# Reviewing an antibody Fv against enzymatic polyprotein endonuclease reverse

A tryptophan on a helix of the target, touched by both antibody chains, is the landmark of this site. The target is enzymatic polyprotein endonuclease reverse, and the sequence here may be one domain of it.

Target sequence: MTAPVLKYPDFNEEFKVNTDASDYAIGAVLSQKPVGNNRPIAYASRVLSRAEQNYKTTEKELLAIVWAVKHFRPYVYGTKFKIISDHKPLIWLFNVNDPGSRLIRWRLKLEEYDYEIIHKAG

Starting Fv: VH: EVQLVESGGNLVQPGGSLRLSCEVSGFTDDDDIFSWVRQAPGQGLEWLSIIADDSLTKYAESVKDRFTISRPDSKNTLYLQMNSLRAEDTGTYFCARVEVESDHGIDVWGQGTTVTVSS VL: DIQMTQSPSSLSASVGDRVTITCQASQDVGSNLNWYQQKPGKAPKLLIYGASNLHTGVSSKFSGSGSGTHFTLTISSLQPEDIATYYCQQIKHVPLSFGGGTKVEIK

All structures here are predictions, and each effect on binding is computed from them rather than measured. Binder residues are marked heavy or light and numbered sequentially along each chain. Each design is compared with the working design, the best up to that point.

## Heavy D53Y and heavy K58Q

In CDR-H2, heavy Asp53 hydrogen-bonds to target Thr58 and rests against Pro89, while heavy Lys58 forms a salt bridge with target Asp98. Predicted affinity for this variant drops sharply. No reliable complex emerges, so lost polar contacts and tyrosine's bulk are only possible causes.

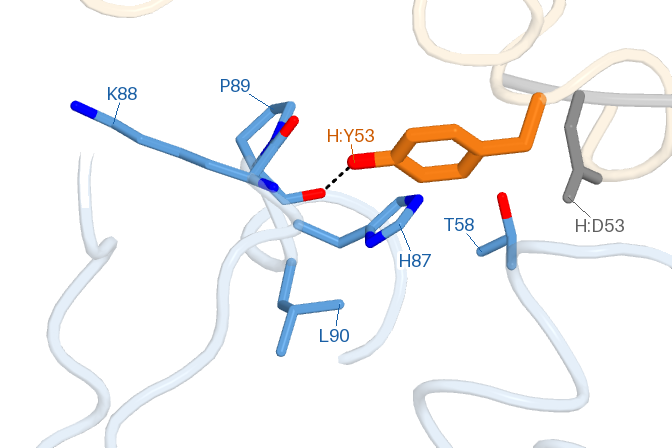
Heavy D53Y near target Thr58 and Pro89, with the old side chain gray, the new one orange and target residues blue. The close-ups each come from a single predicted structure, whose polar contacts are dashed; some don't hold up in repeat predictions, and the text doesn't count them.

## Heavy I33Y and light H93Y

Heavy Ile33 in CDR-H1 lies against target Lys88, and light His93 in CDR-L3 hydrogen-bonds to target Asn97. These replacements yield a much looser predicted binder. Its placement is uncertain; a larger ring may crowd the interface, but this pair cannot show which.

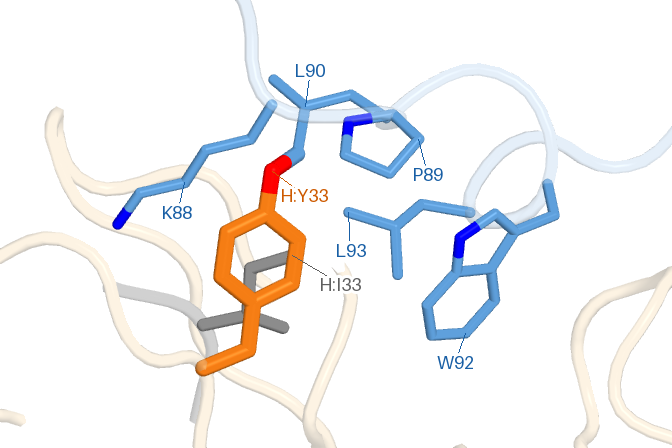
Heavy I33Y near target Lys88, Pro89 and Trp92.

## Heavy E101D

Heavy Glu101 in CDR-H3 touches and hydrogen-bonds to target His119. Carrying E101D, the binder is expected to attach more firmly, and this becomes the working design. Aspartate keeps both contacts, although heavy Asp31 loses its hydrogen bond to target His87. The shorter side chain may hold the same partner with less flexibility to give up.

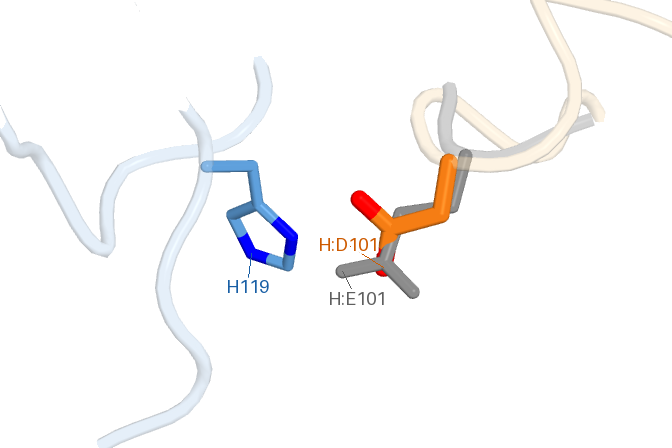
Heavy E101D beside target His119.

## Heavy L56D

Heavy Leu56 in CDR-H2 sits against target Pro89 and Leu103. Against the target, L56D makes for a far worse predicted binder. No dependable pose results, plausibly because a carboxylate sheds water at great cost beside two nonpolar side chains.

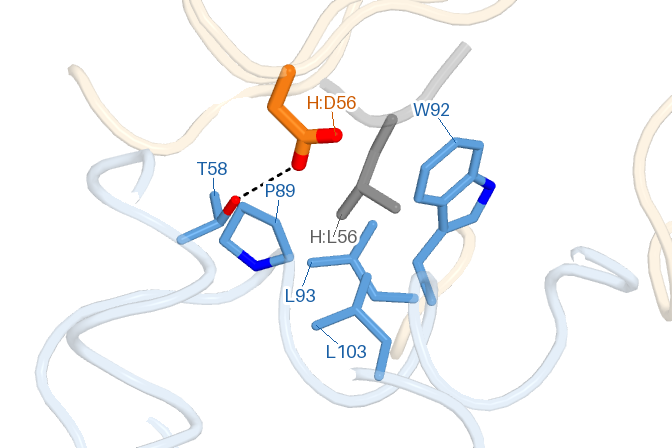
Heavy L56D near target Pro89, Trp92 and Leu103.

## Heavy D54E and light N32R

Heavy Asp54 in CDR-H2 only grazes target Lys56, and light Asn32 in CDR-L1 has no lasting partner. If tested, this pair is expected to come out ahead of the working design, and both replacements are kept.

Heavy Glu54 now lies against target Lys56 and forms a salt bridge with it, while light Arg32 hydrogen-bonds to the backbone of target Asn95. Longer side chains seem to close both gaps, though their contributions cannot be separated.

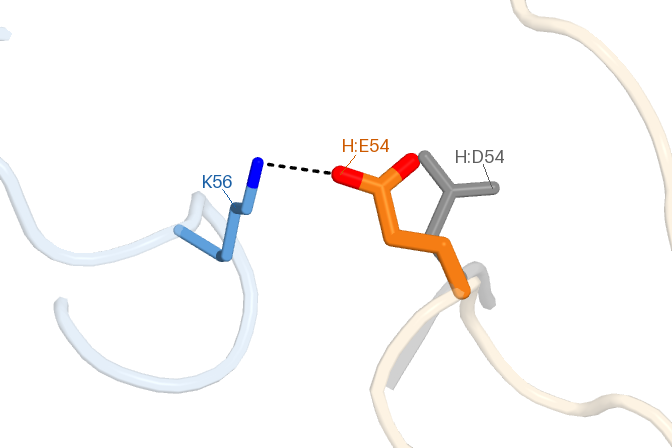
Heavy D54E beside target Lys56.

## Heavy T57I

Heavy Thr57 in CDR-H2 makes no consistent contact with the target. Predicted affinity stays about the same, and threonine remains. Isoleucine finds no partner either, which probably explains the tie, although light Arg32 gains contact with target Asn95.

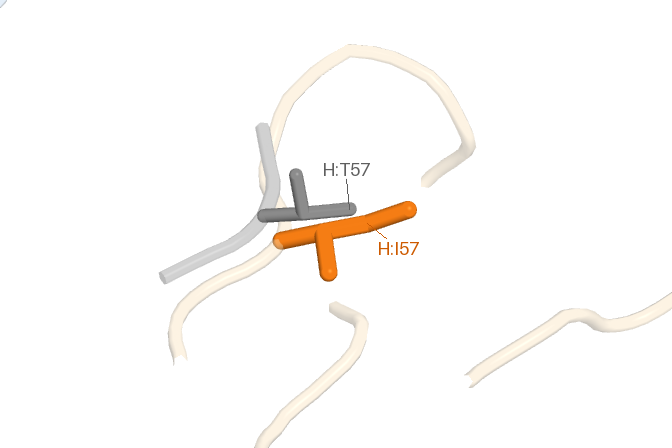
Heavy T57I, with no target residue close enough to draw.

## Light I91L

Light Ile91 in CDR-L3 just brushes target Val96. I91L yields a looser binder in the prediction and is dropped. Leucine's contact is equally faint, but heavy His104 loses target Val96, and light Arg32 loses its hydrogen bond to target Asn95. The isoleucine's shape may help position neighboring loops.

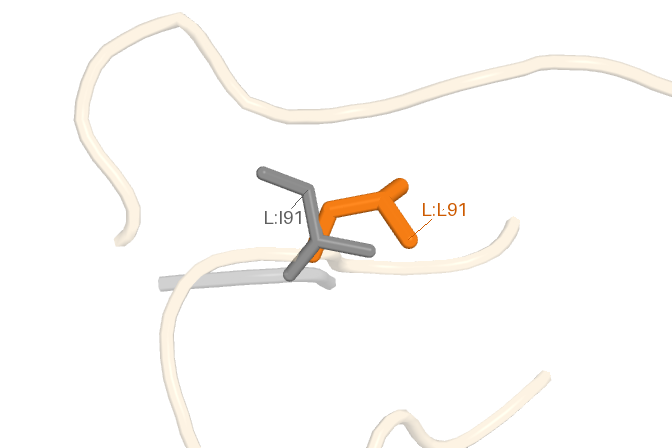
Light I91L, with no target residue within drawing range.

## Heavy K58Y and heavy H104D

Heavy Lys58 pairs with target Asp98, while heavy His104 in CDR-H3 touches target Ile91, Trp92 and Val96. With both replacements, the binder is predicted to attach more firmly, making this the working design.

Heavy Tyr58 lies against target Trp92 and Pro99 and hydrogen-bonds to the proline's backbone. Heavy Asp104 keeps only target Trp92, which heavy Val100 now reaches too. Heavy Glu99 gains a salt bridge to target Lys88, heavy Glu54 loses target Lys56, and light Arg32 trades its hydrogen bond to target Asn95 for packing. Fuller enclosure of the tryptophan and the new charge pair may outweigh the losses, but neither replacement can take sole credit.

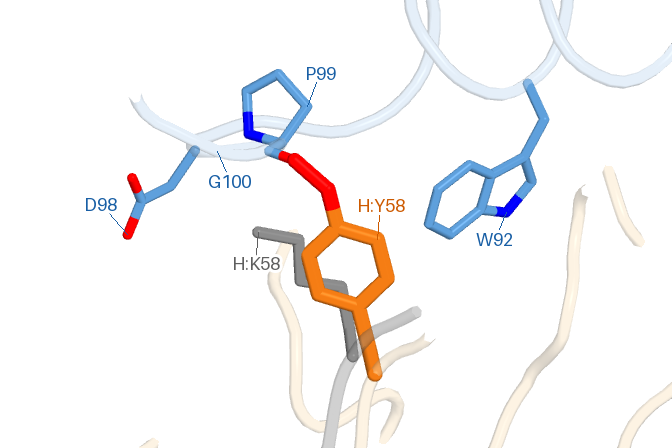
Heavy K58Y near target Trp92, Asp98 and Pro99.

## Heavy D53R and light V94I

Heavy Asp53 contacts target Thr58 and Pro89, and light Val94 in CDR-L3 touches target Trp92. Together the replacements make for a worse predicted binder.

Heavy Arg53 shifts to target Thr57, light Ile94 adds target Val96, and heavy Glu54 picks up target Lys56 and Thr57. However, heavy Asp31 and Asp32 lose target Lys88, and heavy Ala52 loses target Trp92. Gains at the edge apparently fail to repay losses at the center.

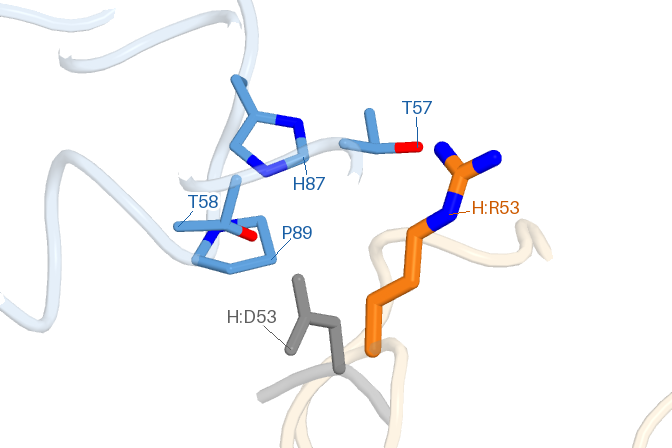
Heavy D53R near target Thr57, Thr58 and Pro89.

## Heavy I106M and light K92R

Heavy Ile106 in CDR-H3 has no regular target partner, while light Lys92 in CDR-L3 forms a backbone-to-backbone hydrogen bond with target Asn97. This design is expected to finish about level with the working design and is not kept. Heavy Met106 stays unengaged, and light Arg92 retains the bond, which needs no particular side chain. Heavy Tyr58 loses its hydrogen bond to target Pro99 without evident cost.

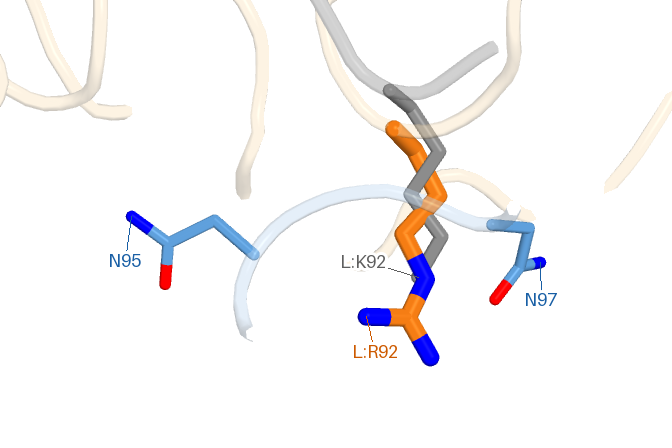
Light K92R near target Asn95 and Asn97.

## Heavy D31Q and light H93Y

Heavy Asp31 in CDR-H1 touches target Lys88 and Pro89, and light His93 rests on target Asn97. Predicted affinity is essentially unchanged, so neither replacement is retained.

Heavy Gln31 meets target His87 and hydrogen-bonds to the Lys88 backbone, light Tyr93 keeps target Asn97, and the heavy Tyr58 hydrogen bond lapses. Tolerance of light H93Y here points toward heavy I33Y as the earlier problem, though the backgrounds differ.

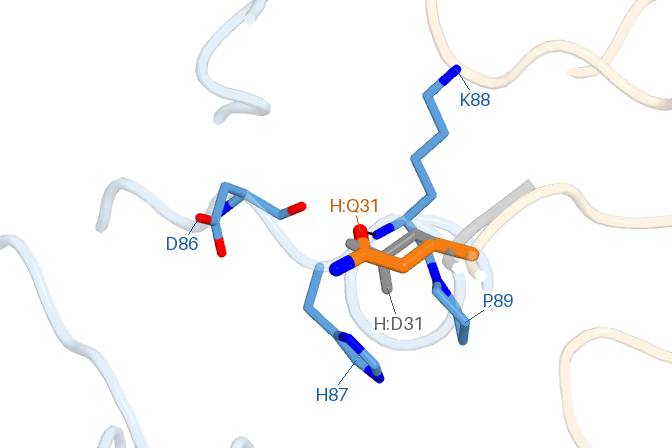
Heavy D31Q near target His87, Lys88 and Pro89.

## Light K92R

Light Lys92, bonded through its backbone to target Asn97, is now replaced alone. K92R yields a predicted binder roughly equivalent to the working design, and lysine stays. The backbone bond persists while that from heavy Tyr58 disappears again, suggesting that either basic side chain serves.

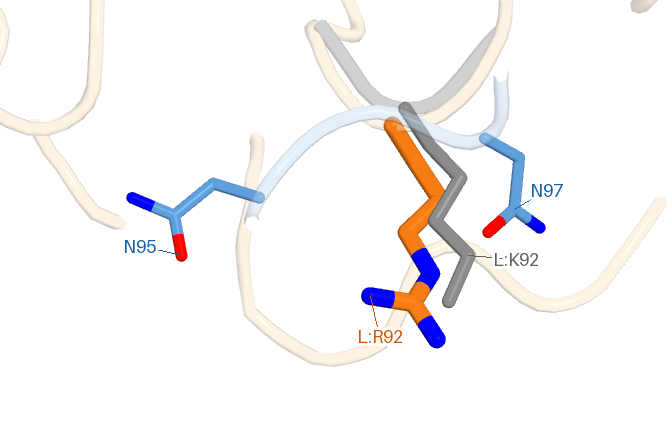
Light K92R beside target Asn95 and Asn97.

## Heavy A52F and heavy D53F

Heavy Ala52 in CDR-H2 fits against target Pro89 and Trp92, beside the hydrogen bond from heavy Asp53 to target Thr58. Carrying both phenylalanines, the binder is predicted to attach far less firmly. No convincing pose is found. Two rings may not fit here, and losing the aspartate could also contribute.

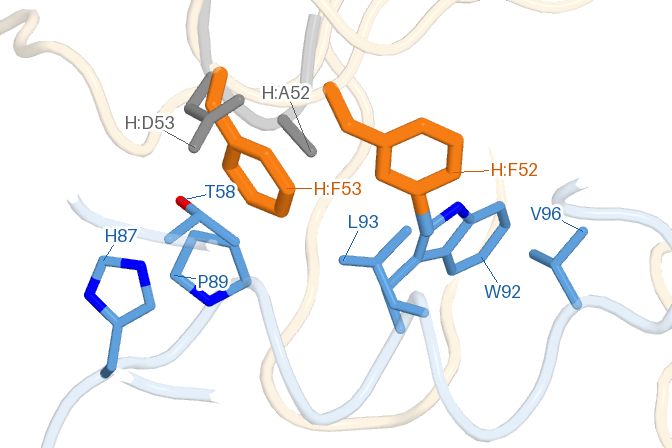
Heavy A52F and D53F near target Thr58, Pro89 and Trp92.

## Heavy D104Y and light R32N

Heavy Asp104 touches target Trp92, and light Arg32, here returned to asparagine, touches target Asn95. The pair makes for a much worse binder in the prediction.

Heavy Tyr104 contacts target Trp92, Asn95 and Val96 and hydrogen-bonds to the Ile91 backbone, while light Asn32 disengages. Heavy Tyr58 moves from target Pro99 to Asp98, and heavy Glu99 loses its salt bridge to target Lys88. The new ring may disturb the wider fit despite its own contacts, but losing the arginine could matter too.

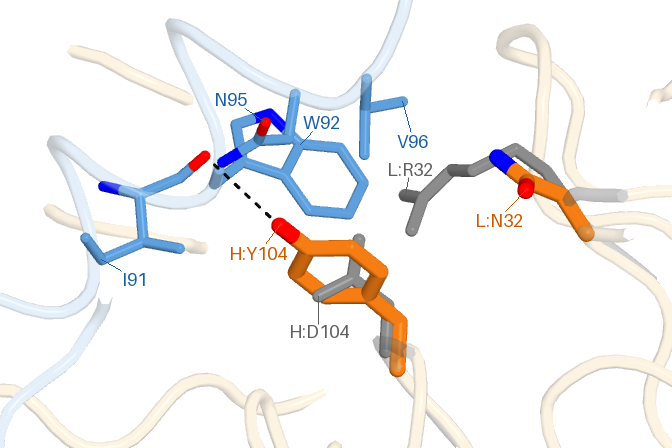
Heavy D104Y and light R32N near target Ile91, Trp92, Asn95 and Val96.

## Heavy D30K

Heavy Asp30 in CDR-H1 has no stable target contact. If tested, D30K is expected to come out about even with the working design, which stands. Lysine is also unpartnered, probably why the charge reversal is tolerated, even as heavy Asp31 loses target Lys88 and heavy Tyr58 its hydrogen bond.

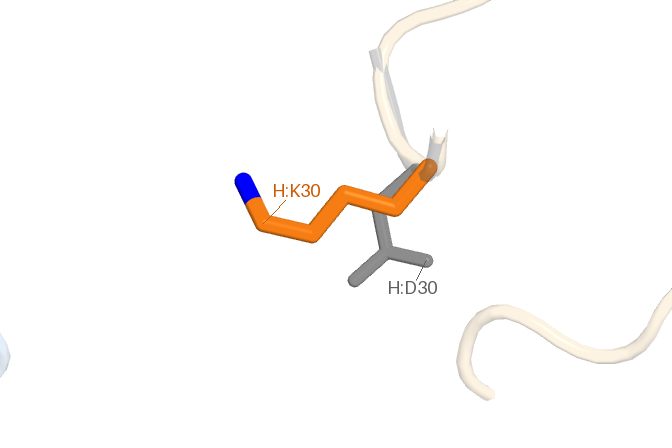
Heavy D30K, with no target residue near enough to show.

## Heavy T28I

Heavy Thr28 in CDR-H1 likewise lacks a steady partner. Predicted affinity holds about steady, and the replacement is left out. Isoleucine engages nothing, and the heavy Tyr58 hydrogen bond, lost once more, appears dispensable.

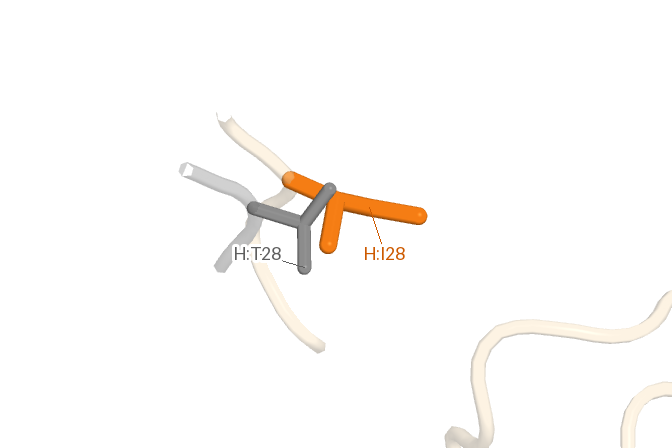
Heavy T28I, with no target residue in drawing range.

## Heavy E99K and light V94D

Heavy Glu99 in CDR-H3 forms a salt bridge with target Lys88, and light Val94 rests against target Trp92. These replacements yield a far looser predicted binder.

Heavy Lys99 has no partner, and light Asp94 only skims target Val96 and Asp98. Heavy Ala52 and Val100 lose target Trp92, and the valine also loses target His119, although heavy Asp29 now pairs with target Lys88. Repulsion between lysines and a charge in place of nonpolar packing are both plausible causes.

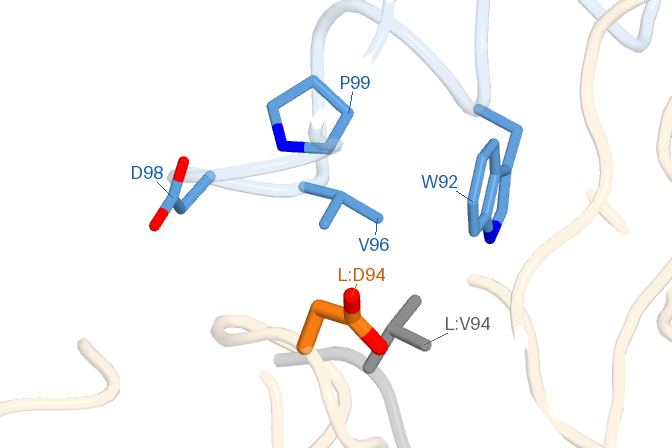
Light V94D near target Trp92, Val96 and Asp98.

## Heavy D54E, K58Y, E101D and H104D with light N32R

The best design overall carries these five replacements. It is predicted to bind far better than the starting Fv, with moderate confidence in the modelled interface.

Final Fv: VH: EVQLVESGGNLVQPGGSLRLSCEVSGFTDDDDIFSWVRQAPGQGLEWLSIIADESLTYYAESVKDRFTISRPDSKNTLYLQMNSLRAEDTGTYFCARVEVDSDDGIDVWGQGTTVTVSS VL: DIQMTQSPSSLSASVGDRVTITCQASQDVGSRLNWYQQKPGKAPKLLIYGASNLHTGVSSKFSGSGSGTHFTLTISSLQPEDIATYYCQQIKHVPLSFGGGTKVEIK

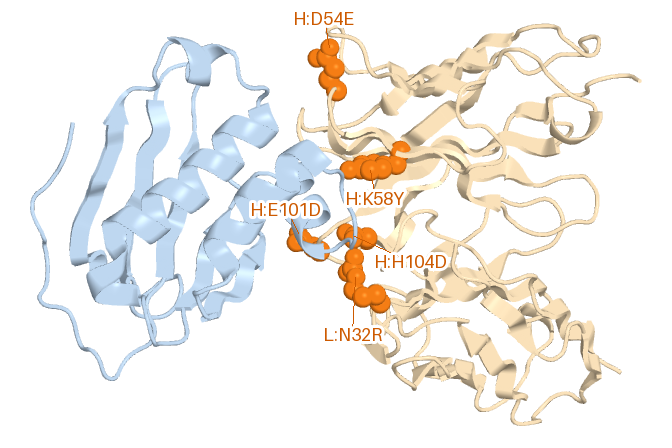
The final complex, with the target pale blue, the binder pale orange and side chains that differ from the start as orange spheres.

## What this target wants from a binder

The predictions favor surrounding target Trp92 with mostly nonpolar side chains: heavy Ile33, Ile50, Ala52, Tyr58 and Val100, and light Val94, with compact heavy Asp104 alongside. Around that core they favor acids, with heavy Asp32 and Glu99 facing target Lys88, heavy Asp53 at target Thr58, and heavy Asp101 at target His119. Heavy E101D is the only gain isolated to one replacement.

On the light chain, they favor Ile91 over leucine and retain the backbone bond from position 92 to target Asn97. Light Arg32 and heavy Glu54 are favored as a pair, though only the arginine keeps a steady contact in the final complex.

The predictions argue against aspartate at heavy 56. On evidence from paired replacements, they also discourage aromatic rings at heavy 33, 52, 53 and 104, positive charge at heavy 53 or 99, and an acid at light 94. The replacements tried at heavy 28, 30, 57 and 106, all without steady target contact, offer no predicted benefit.